Client: My target is a C2H2-type domain-containing protein from Bacteroidota: MCRYAMMVYKGHYACFNCQKTFKRKVLRDVDKHAQFSVEAKCPECGELMANMGLDFESPAKNDHKQWAHIKNLYKVGITFHSCGCSGPGYIPQDREAIIKYFEKIRSQYMHSLVFWRYRVEPETKREREIEYQKNGPKLWAISQNAFKQTVTNQEGINYWIDKIKEVEERLNIIRNSK

My starting minibinder is: RLSDRDLEILADMIQQAILAGFDADSFVDFFFDYFRRNGSGYSGLTRSEVRDLFRYFRRHPDFDYKDELRRLLRS

In silico complex, binder last:
Amino acid sequence: MCRYAMMVYKGHYACFNCQKTFKRKVLRDVDKHAQFSVEAKCPECGELMANMGLDFESPAKNDHKQWAHIKNLYKVGITFHSCGCSGPGYIPQDREAIIKYFEKIRSQYMHSLVFWRYRVEPETKREREIEYQKNGPKLWAISQNAFKQTVTNQEGINYWIDKIKEVEERLNIIRNSK
Amino acid sequence: RLSDRDLEILADMIQQAILAGFDADSFVDFFFDYFRRNGSGYSGLTRSEVRDLFRYFRRHPDFDYKDELRRLLRS
């Protein structure tokens, strides 16, 4: 049975100091990419642990390369959460793959920003209908996020600038890591 | 039965929704409303299938969404 939006499950918490995983019960909304993270300390060393998610499988304790990579994934917000039906999806396999992953996302955000910078705001109902037919998915993404029927170009521009800033922060983190 | 145009629209819908961080239920509602008005008028997909489709692509940002949709929906 596929899991629903709110469920109790055992989260896999990683201690990067001990290179071990511990399971704990958590409540999670699996459909919103959100998690109700509960801080947990390692029972062996006392360091704060990372909630890696339902589908996380621990590497061997002495696999220091893989543990360093998993720490990098955590630092940039890539986790092993899913609905429990199909596994975690794409996980970058090394540092270079993490960089390429976020560079592709940044490029996609940049293309979205360009659309909003060159958009001519419709002024009539007929113009809005024509635009929705042509560009509905791009418009809907912003209107849904803003809870508005119509959105200005500035709202679209600001949204994608903020998303670009987020991904650039993640790129900075991974580029400064080992 | 989806046309190549409908597949391009669907790929754009999925990509925009994922980039904007929508949940699967919001995407399902948008899919049926948008395709009813602007696509072929019929997709042949159930609400559960659309939800699973969105979750699938959300987990696979490395795919070419148009090519993968064509592969998944050819029949």

How does it sit?

Consultant: The structures and outcomes here are computed predictions, and real binding may differ. Mutations always refer to the binder, and residues numbered above 75 belong to the target. The binder's first two helices lie against Pro137, Lys138 and Trp140, while its third helix and the following loop reach Ser86 and Tyr90.

Client: In the first trial, does F30W lose or gain affinity?

Consultant: It is predicted to lose affinity. Phe30, in helix 2, rests against Pro137 and Trp140. With tryptophan there is no reliable placement of the binder, perhaps because the larger ring doesn't fit.

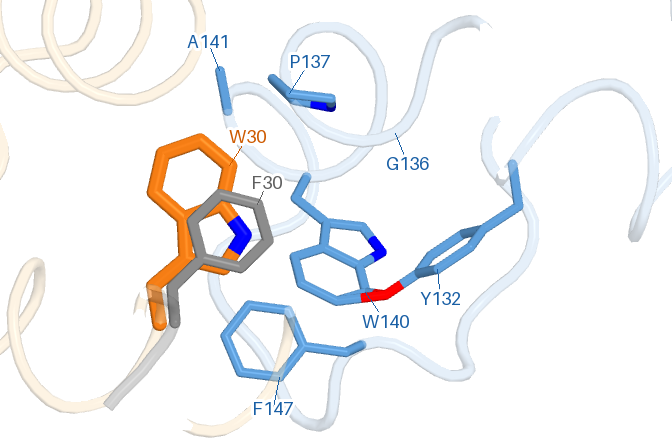
F30W near Pro137 and Trp140, with the old side chain gray, the new one orange and target residues blue. Dashes in these pictures mark polar contacts in a single prediction; only those that persist from model to model count as bonds in the text.

Client: A colleague thinks Q16E binds more poorly than the start. Is that true?

Consultant: No, predicted binding is comparable. Glu16, in helix 1, keeps glutamine's packing and forms a salt bridge with Lys138, but the binder's Asp12 loses its own. One bridge seems simply to replace another.

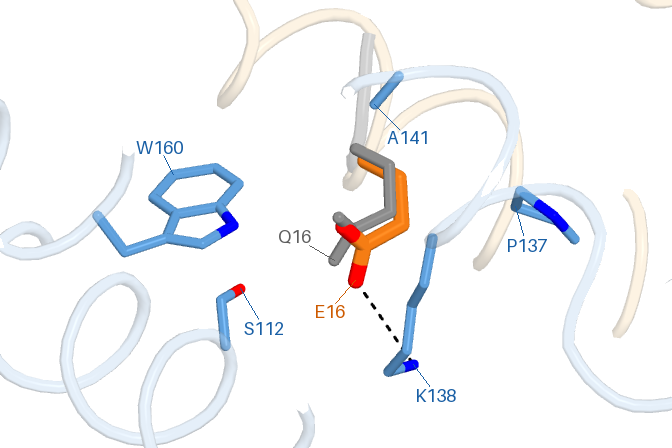
Q16E near Pro137 and Lys138.

Client: Would I9W+Q16V+F30Y strengthen the grip?

Consultant: No, the modelled grip weakens, and the pose becomes uncertain. All three original residues lie by Pro137, though Ile9 only grazes it. Crowding is plausible, but I can't single out one mutation.

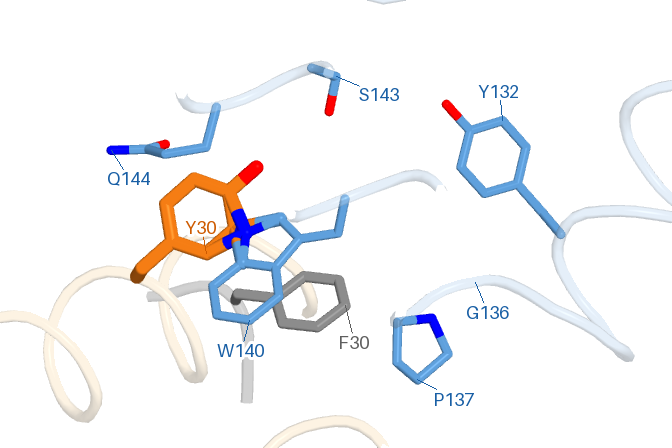
F30Y near Pro137 and Trp140.

Client: Is the binder improved by A20N+Y34F+R55H?

Consultant: It appears so in the prediction, making this the best design so far. Ala20, in helix 1, bonded to Tyr159 through its backbone; asparagine hydrogen-bonds there and also packs against Ala141, Tyr159 and Trp160. Phe34 keeps tyrosine's packing but drops its bond to Gln133. His55 trades a salt bridge with the target's Asp31 for a hydrogen bond to Ser86. The credit can't be divided.

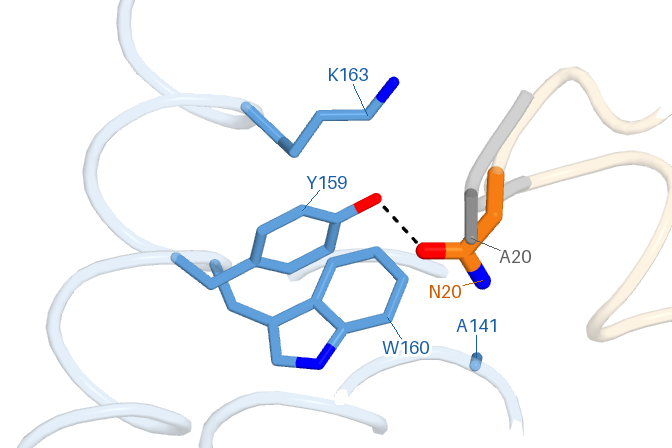
A20N near Ala141, Tyr159 and Trp160.

Client: What does adding R5I+I9M do to affinity?

Consultant: It leaves predicted affinity about the same. In helix 1, Met9 settles against Pro137, while Ile5 gives up arginine's faint touch on Gln133. Neither is kept.

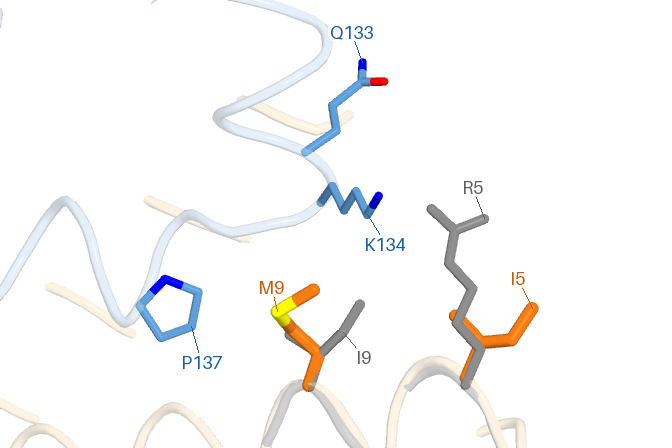
I9M and R5I near Gln133, Lys134 and Pro137.

Client: True or false: L19I+F30Q binds about as well as the best design so far?

Consultant: True, as predicted. Position 19, in helix 1, shifts from Gln108 and Tyr109 to Trp160. Gln30 leaves Pro137 but hydrogen-bonds to Trp140. Other binder residues join Trp140 while Asp12 loses its salt bridge, so gains and losses may cancel.

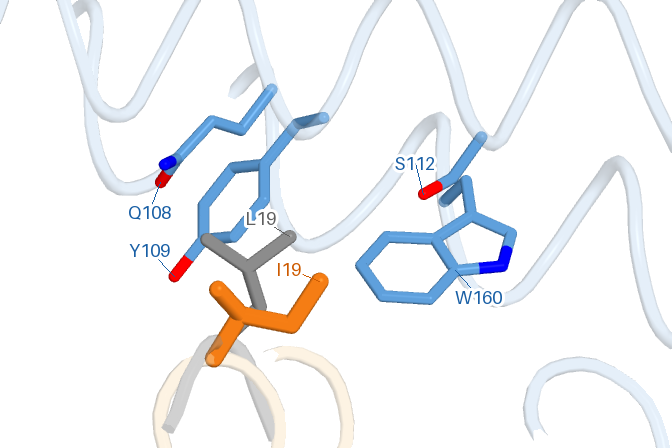
L19I near Gln108, Tyr109 and Trp160.

Client: Does D12E+N38R lose or gain affinity?

Consultant: It gains a great deal of predicted affinity and becomes the best design so far. Glu12, in helix 1, keeps the salt bridge to Lys138 and now packs against it too. Arg38, in helix 2, adds a hydrogen bond to the backbone of Gln133. Longer side chains may reach these partners more comfortably, and the binder's Arg5 and Gln16 gain bonds as well.

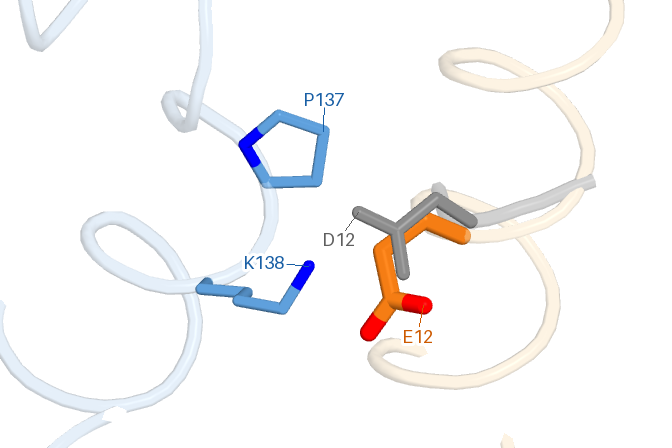
D12E near Pro137 and Lys138.

Client: My colleague expects I14L+F22H+D33R to bind more poorly. Do you agree?

Consultant: Yes, the prediction sides with your colleague. Position 14 stays off the interface, and Arg33 finds Phe147. In the loop after helix 1, Phe22 covered Trp140, Ala141 and Gln144; histidine trades the Ala141 packing for a backbone bond. That patch may prefer a nonpolar ring.

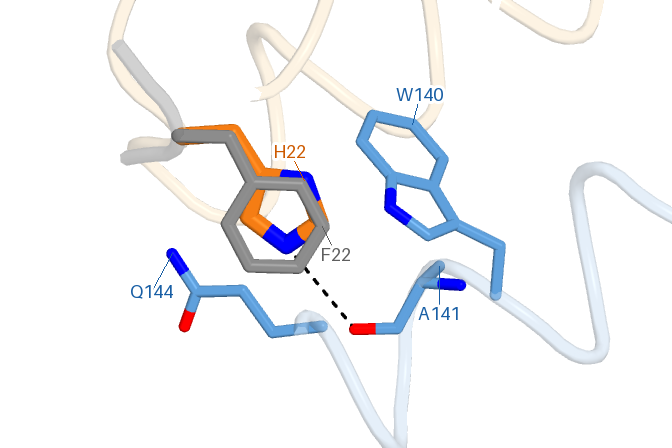
F22H near Trp140, Ala141 and Gln144.

Client: Would S26G+R37K+R58D tighten the grip?

Consultant: No, predicted binding is far weaker, with no trustworthy pose. Arg37 paired with Glu129 and lay against Tyr132, while Arg58, in helix 3, bonded to the backbone of Gly87. Lysine and aspartate may not reproduce those contacts, and glycine may loosen helix 2.

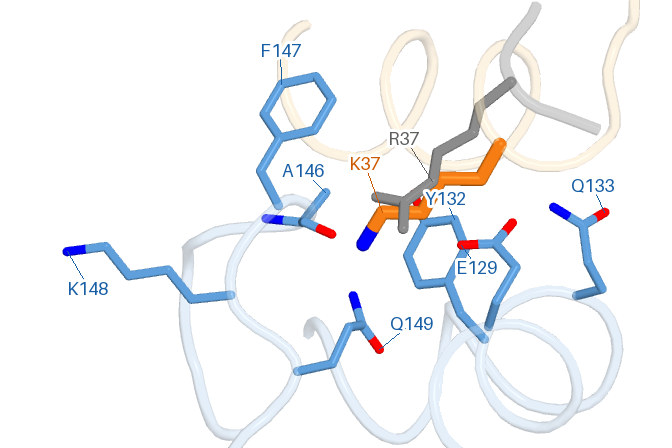
R37K near Glu129 and Tyr132, with the variant laid onto the earlier design's pose.

Client: Is N20K+S26N an improvement?

Consultant: It appears not; modelled binding worsens sharply. Lys20 abandons Tyr159 and Trp160 for the backbone of Ala141 and Ser143, whereas position 26 only brushes Trp140 either way. I suspect the loss of asparagine's snug fit.

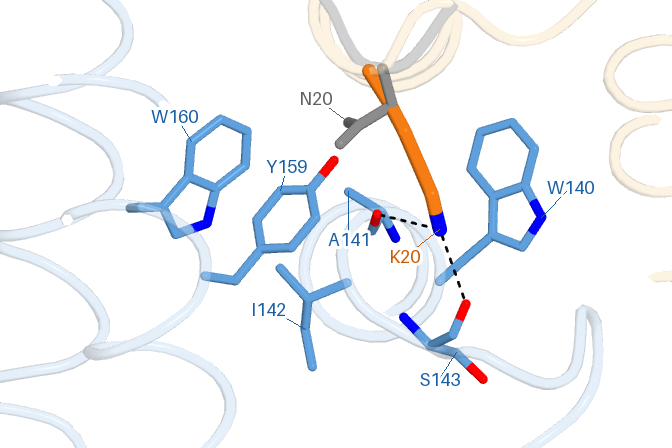
N20K near Ala141, Ser143, Tyr159 and Trp160.

Client: What does L19S do to affinity?

Consultant: It reduces predicted affinity. Leucine packs against Gln108, Tyr109 and Trp160. Serine loses Gln108, and a backbone bond to Lys163 apparently doesn't make up for the missing hydrophobic bulk.

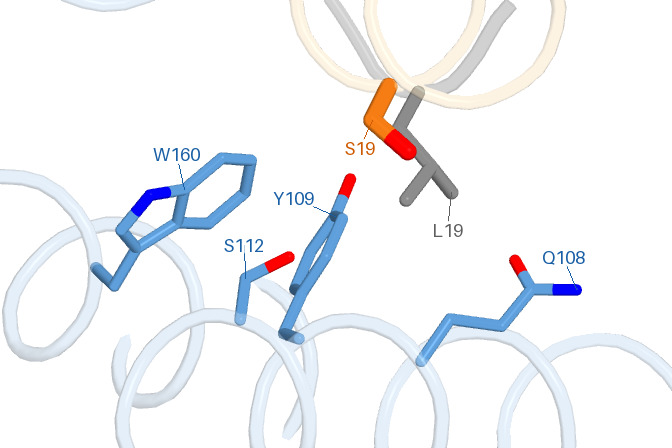
L19S near Gln108, Tyr109 and Trp160.

Client: True or false: E12I+L19V+R38Q and the best design so far bind about equally?

Consultant: False; the variant is predicted to bind far worse and has no dependable pose. Isoleucine cannot form a salt bridge with Lys138, valine is smaller than leucine, and glutamine has less reach than arginine. Any could contribute.

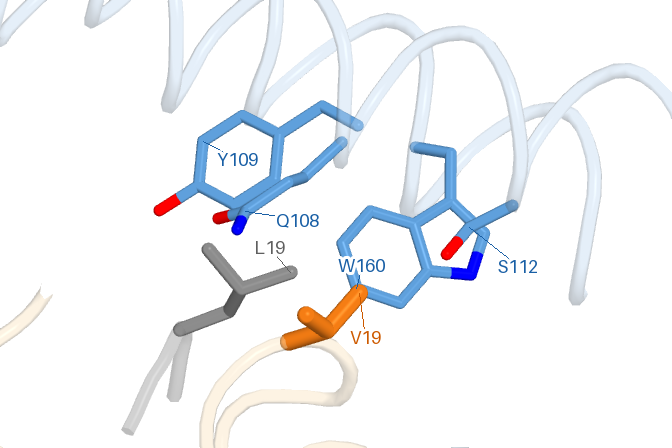
L19V near Gln108, Tyr109 and Trp160.

Client: Does Q15A+F22Y+F34Y gain or lose affinity?

Consultant: It loses heavily in the prediction. Ala15, in helix 1, gives up glutamine's hydrogen bond and packing with Gln108. Both tyrosines keep their packing and add bonds to the target's backbone, yet Arg37 loses Glu129. Extra hydrogen bonds evidently don't guarantee a gain.

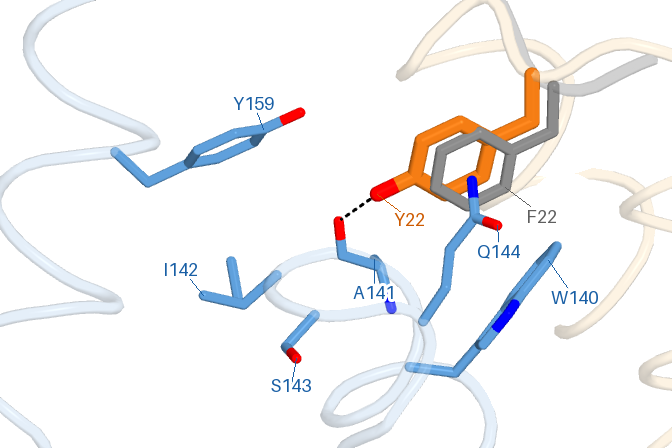
F22Y near Trp140, Ala141 and Gln144.

Client: Is my colleague right that D25N weakens binding?

Consultant: No, computed binding is comparable. Neither residue at this helix 2 position makes lasting contact with the target, so the charge seems to matter little.

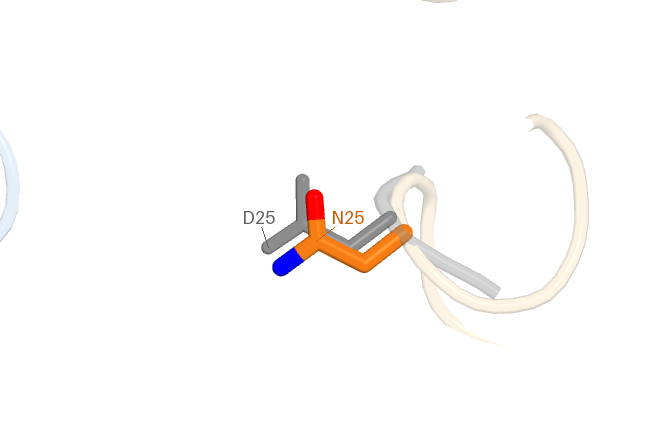
D25N, with no target residue close enough to draw.

Client: Would F30H+R37Q+R38Q strengthen the grip?

Consultant: No, the predicted grip is much weaker. His30 bonds to Trp140 but leaves Pro137, and Gln38 still bonds to Gln133. Gln37 loses Glu129 and Tyr132, touching Phe147 instead. Since Gln30 made a similar trade in a variant that held level, I suspect the lost arginines more.

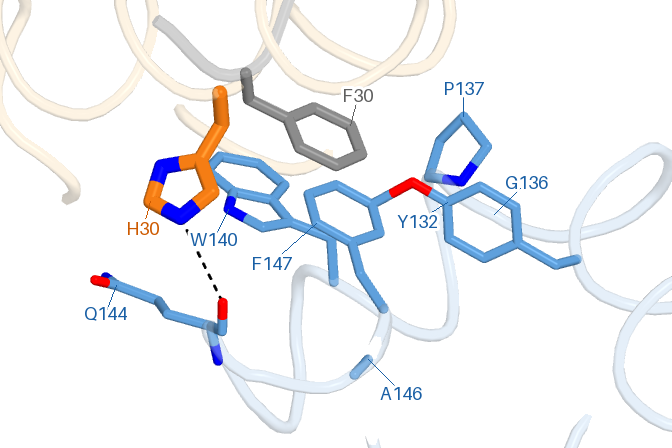
F30H near Pro137 and Trp140.

Client: Does R5K+A17F+F34N improve the binder?

Consultant: It appears not; predicted binding falls steeply. Lys5 loses arginine's bond to the backbone of Lys134, and Asn34 leaves Tyr132 and Pro137. Phe17, in helix 1, spreads beyond Trp140 onto Ala141 and Gln144. The whole binder shifts, possibly pushed by that ring.

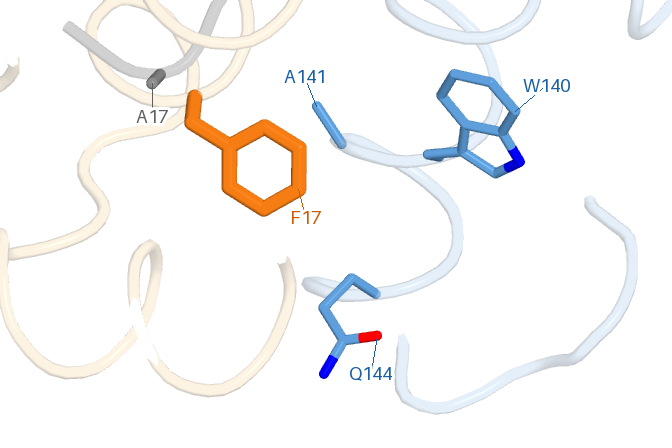
A17F near Trp140, Ala141 and Gln144.

Client: What does H60Q do to affinity?

Consultant: It raises predicted affinity, giving a new best design so far. In the loop after helix 3, His60 had no stable contact, and glutamine only skims Tyr90. The benefit may be indirect: the binder's Asp62 gains a salt bridge with Lys104, and Arg58 packs against Gly89.

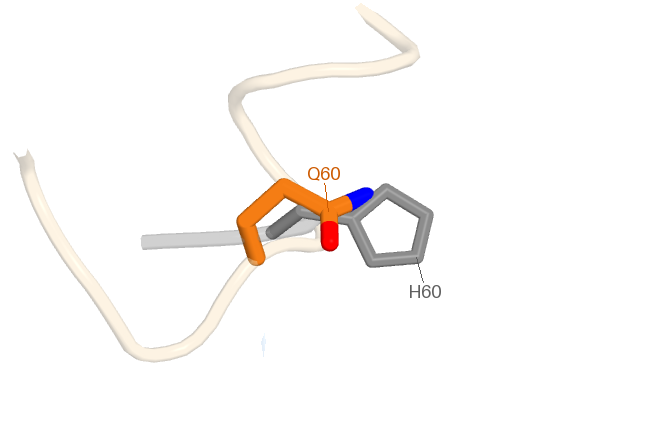
H60Q, with no target residue close enough to draw.

Client: True or false: adding F34Y leaves binding about equal?

Consultant: True, in the prediction, so it isn't kept. Either ring lies against Tyr132. The hydroxyl allows a bond to the backbone of Gln133, but Arg38 loses its packing there. This suggests that Y34F contributed little to the earlier gain.

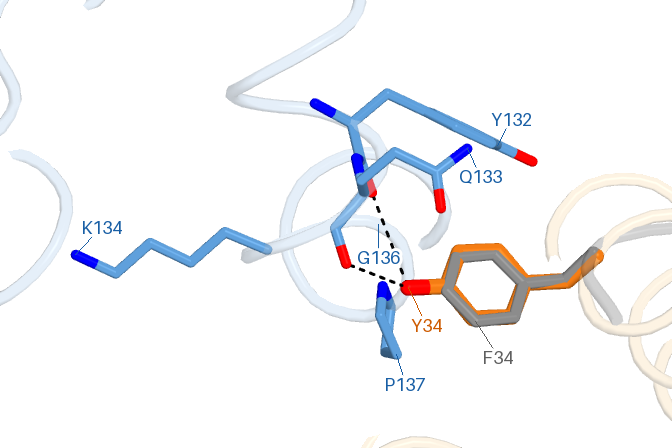
F34Y near Tyr132 and Gln133.

Client: Which design is best overall?

Consultant: The one carrying D12E+A20N+Y34F+N38R+R55H+H60Q, with a confidently modelled interface and far better predicted binding than the start: RLSDRDLEILAEMIQQAILNGFDADSFVDFFFDFFRRRGSGYSGLTRSEVRDLFHYFRRQPDFDYKDELRRLLRS

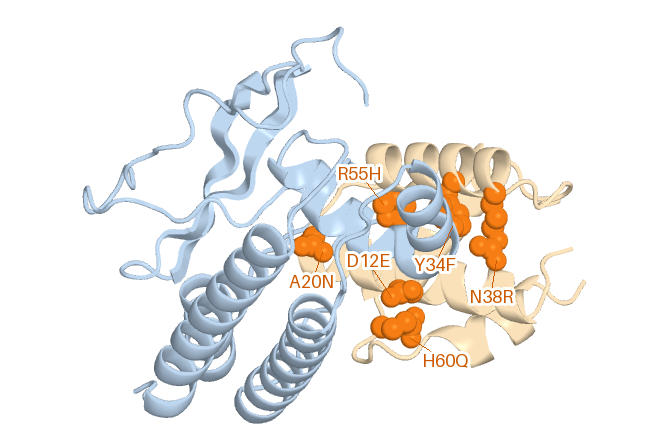
The final complex, with the target pale blue, the binder pale orange and the side chains that differ from the start as orange spheres.

Client: What does this target want from a binder?

Consultant: The predictions favor nonpolar packing around Pro137 and Trp140, from the binder's Met13, Phe22 and Phe30 and a small Ala17, with either phenylalanine or tyrosine at 34 against Tyr132. They favor a leucine-sized side chain at 19 against Tyr109, Gln15 beside Gln108 and Asn20 beside Tyr159. Long charged side chains suit the edges: Glu12 for Lys138, Arg37 for Glu129 and Arg38 for Gln133. At the other end, His55, Arg58 and Asp62 hold Ser86, Gly87 and Lys104, with glutamine preferred at 60.

The clearest things to avoid are tryptophan at 30 and serine at 19. With less certainty, since those mutations came in groups, the predictions also discourage bulk at 17, lysine at 20, polar rings at 22, and giving up Glu12 or the arginines at 37 and 38.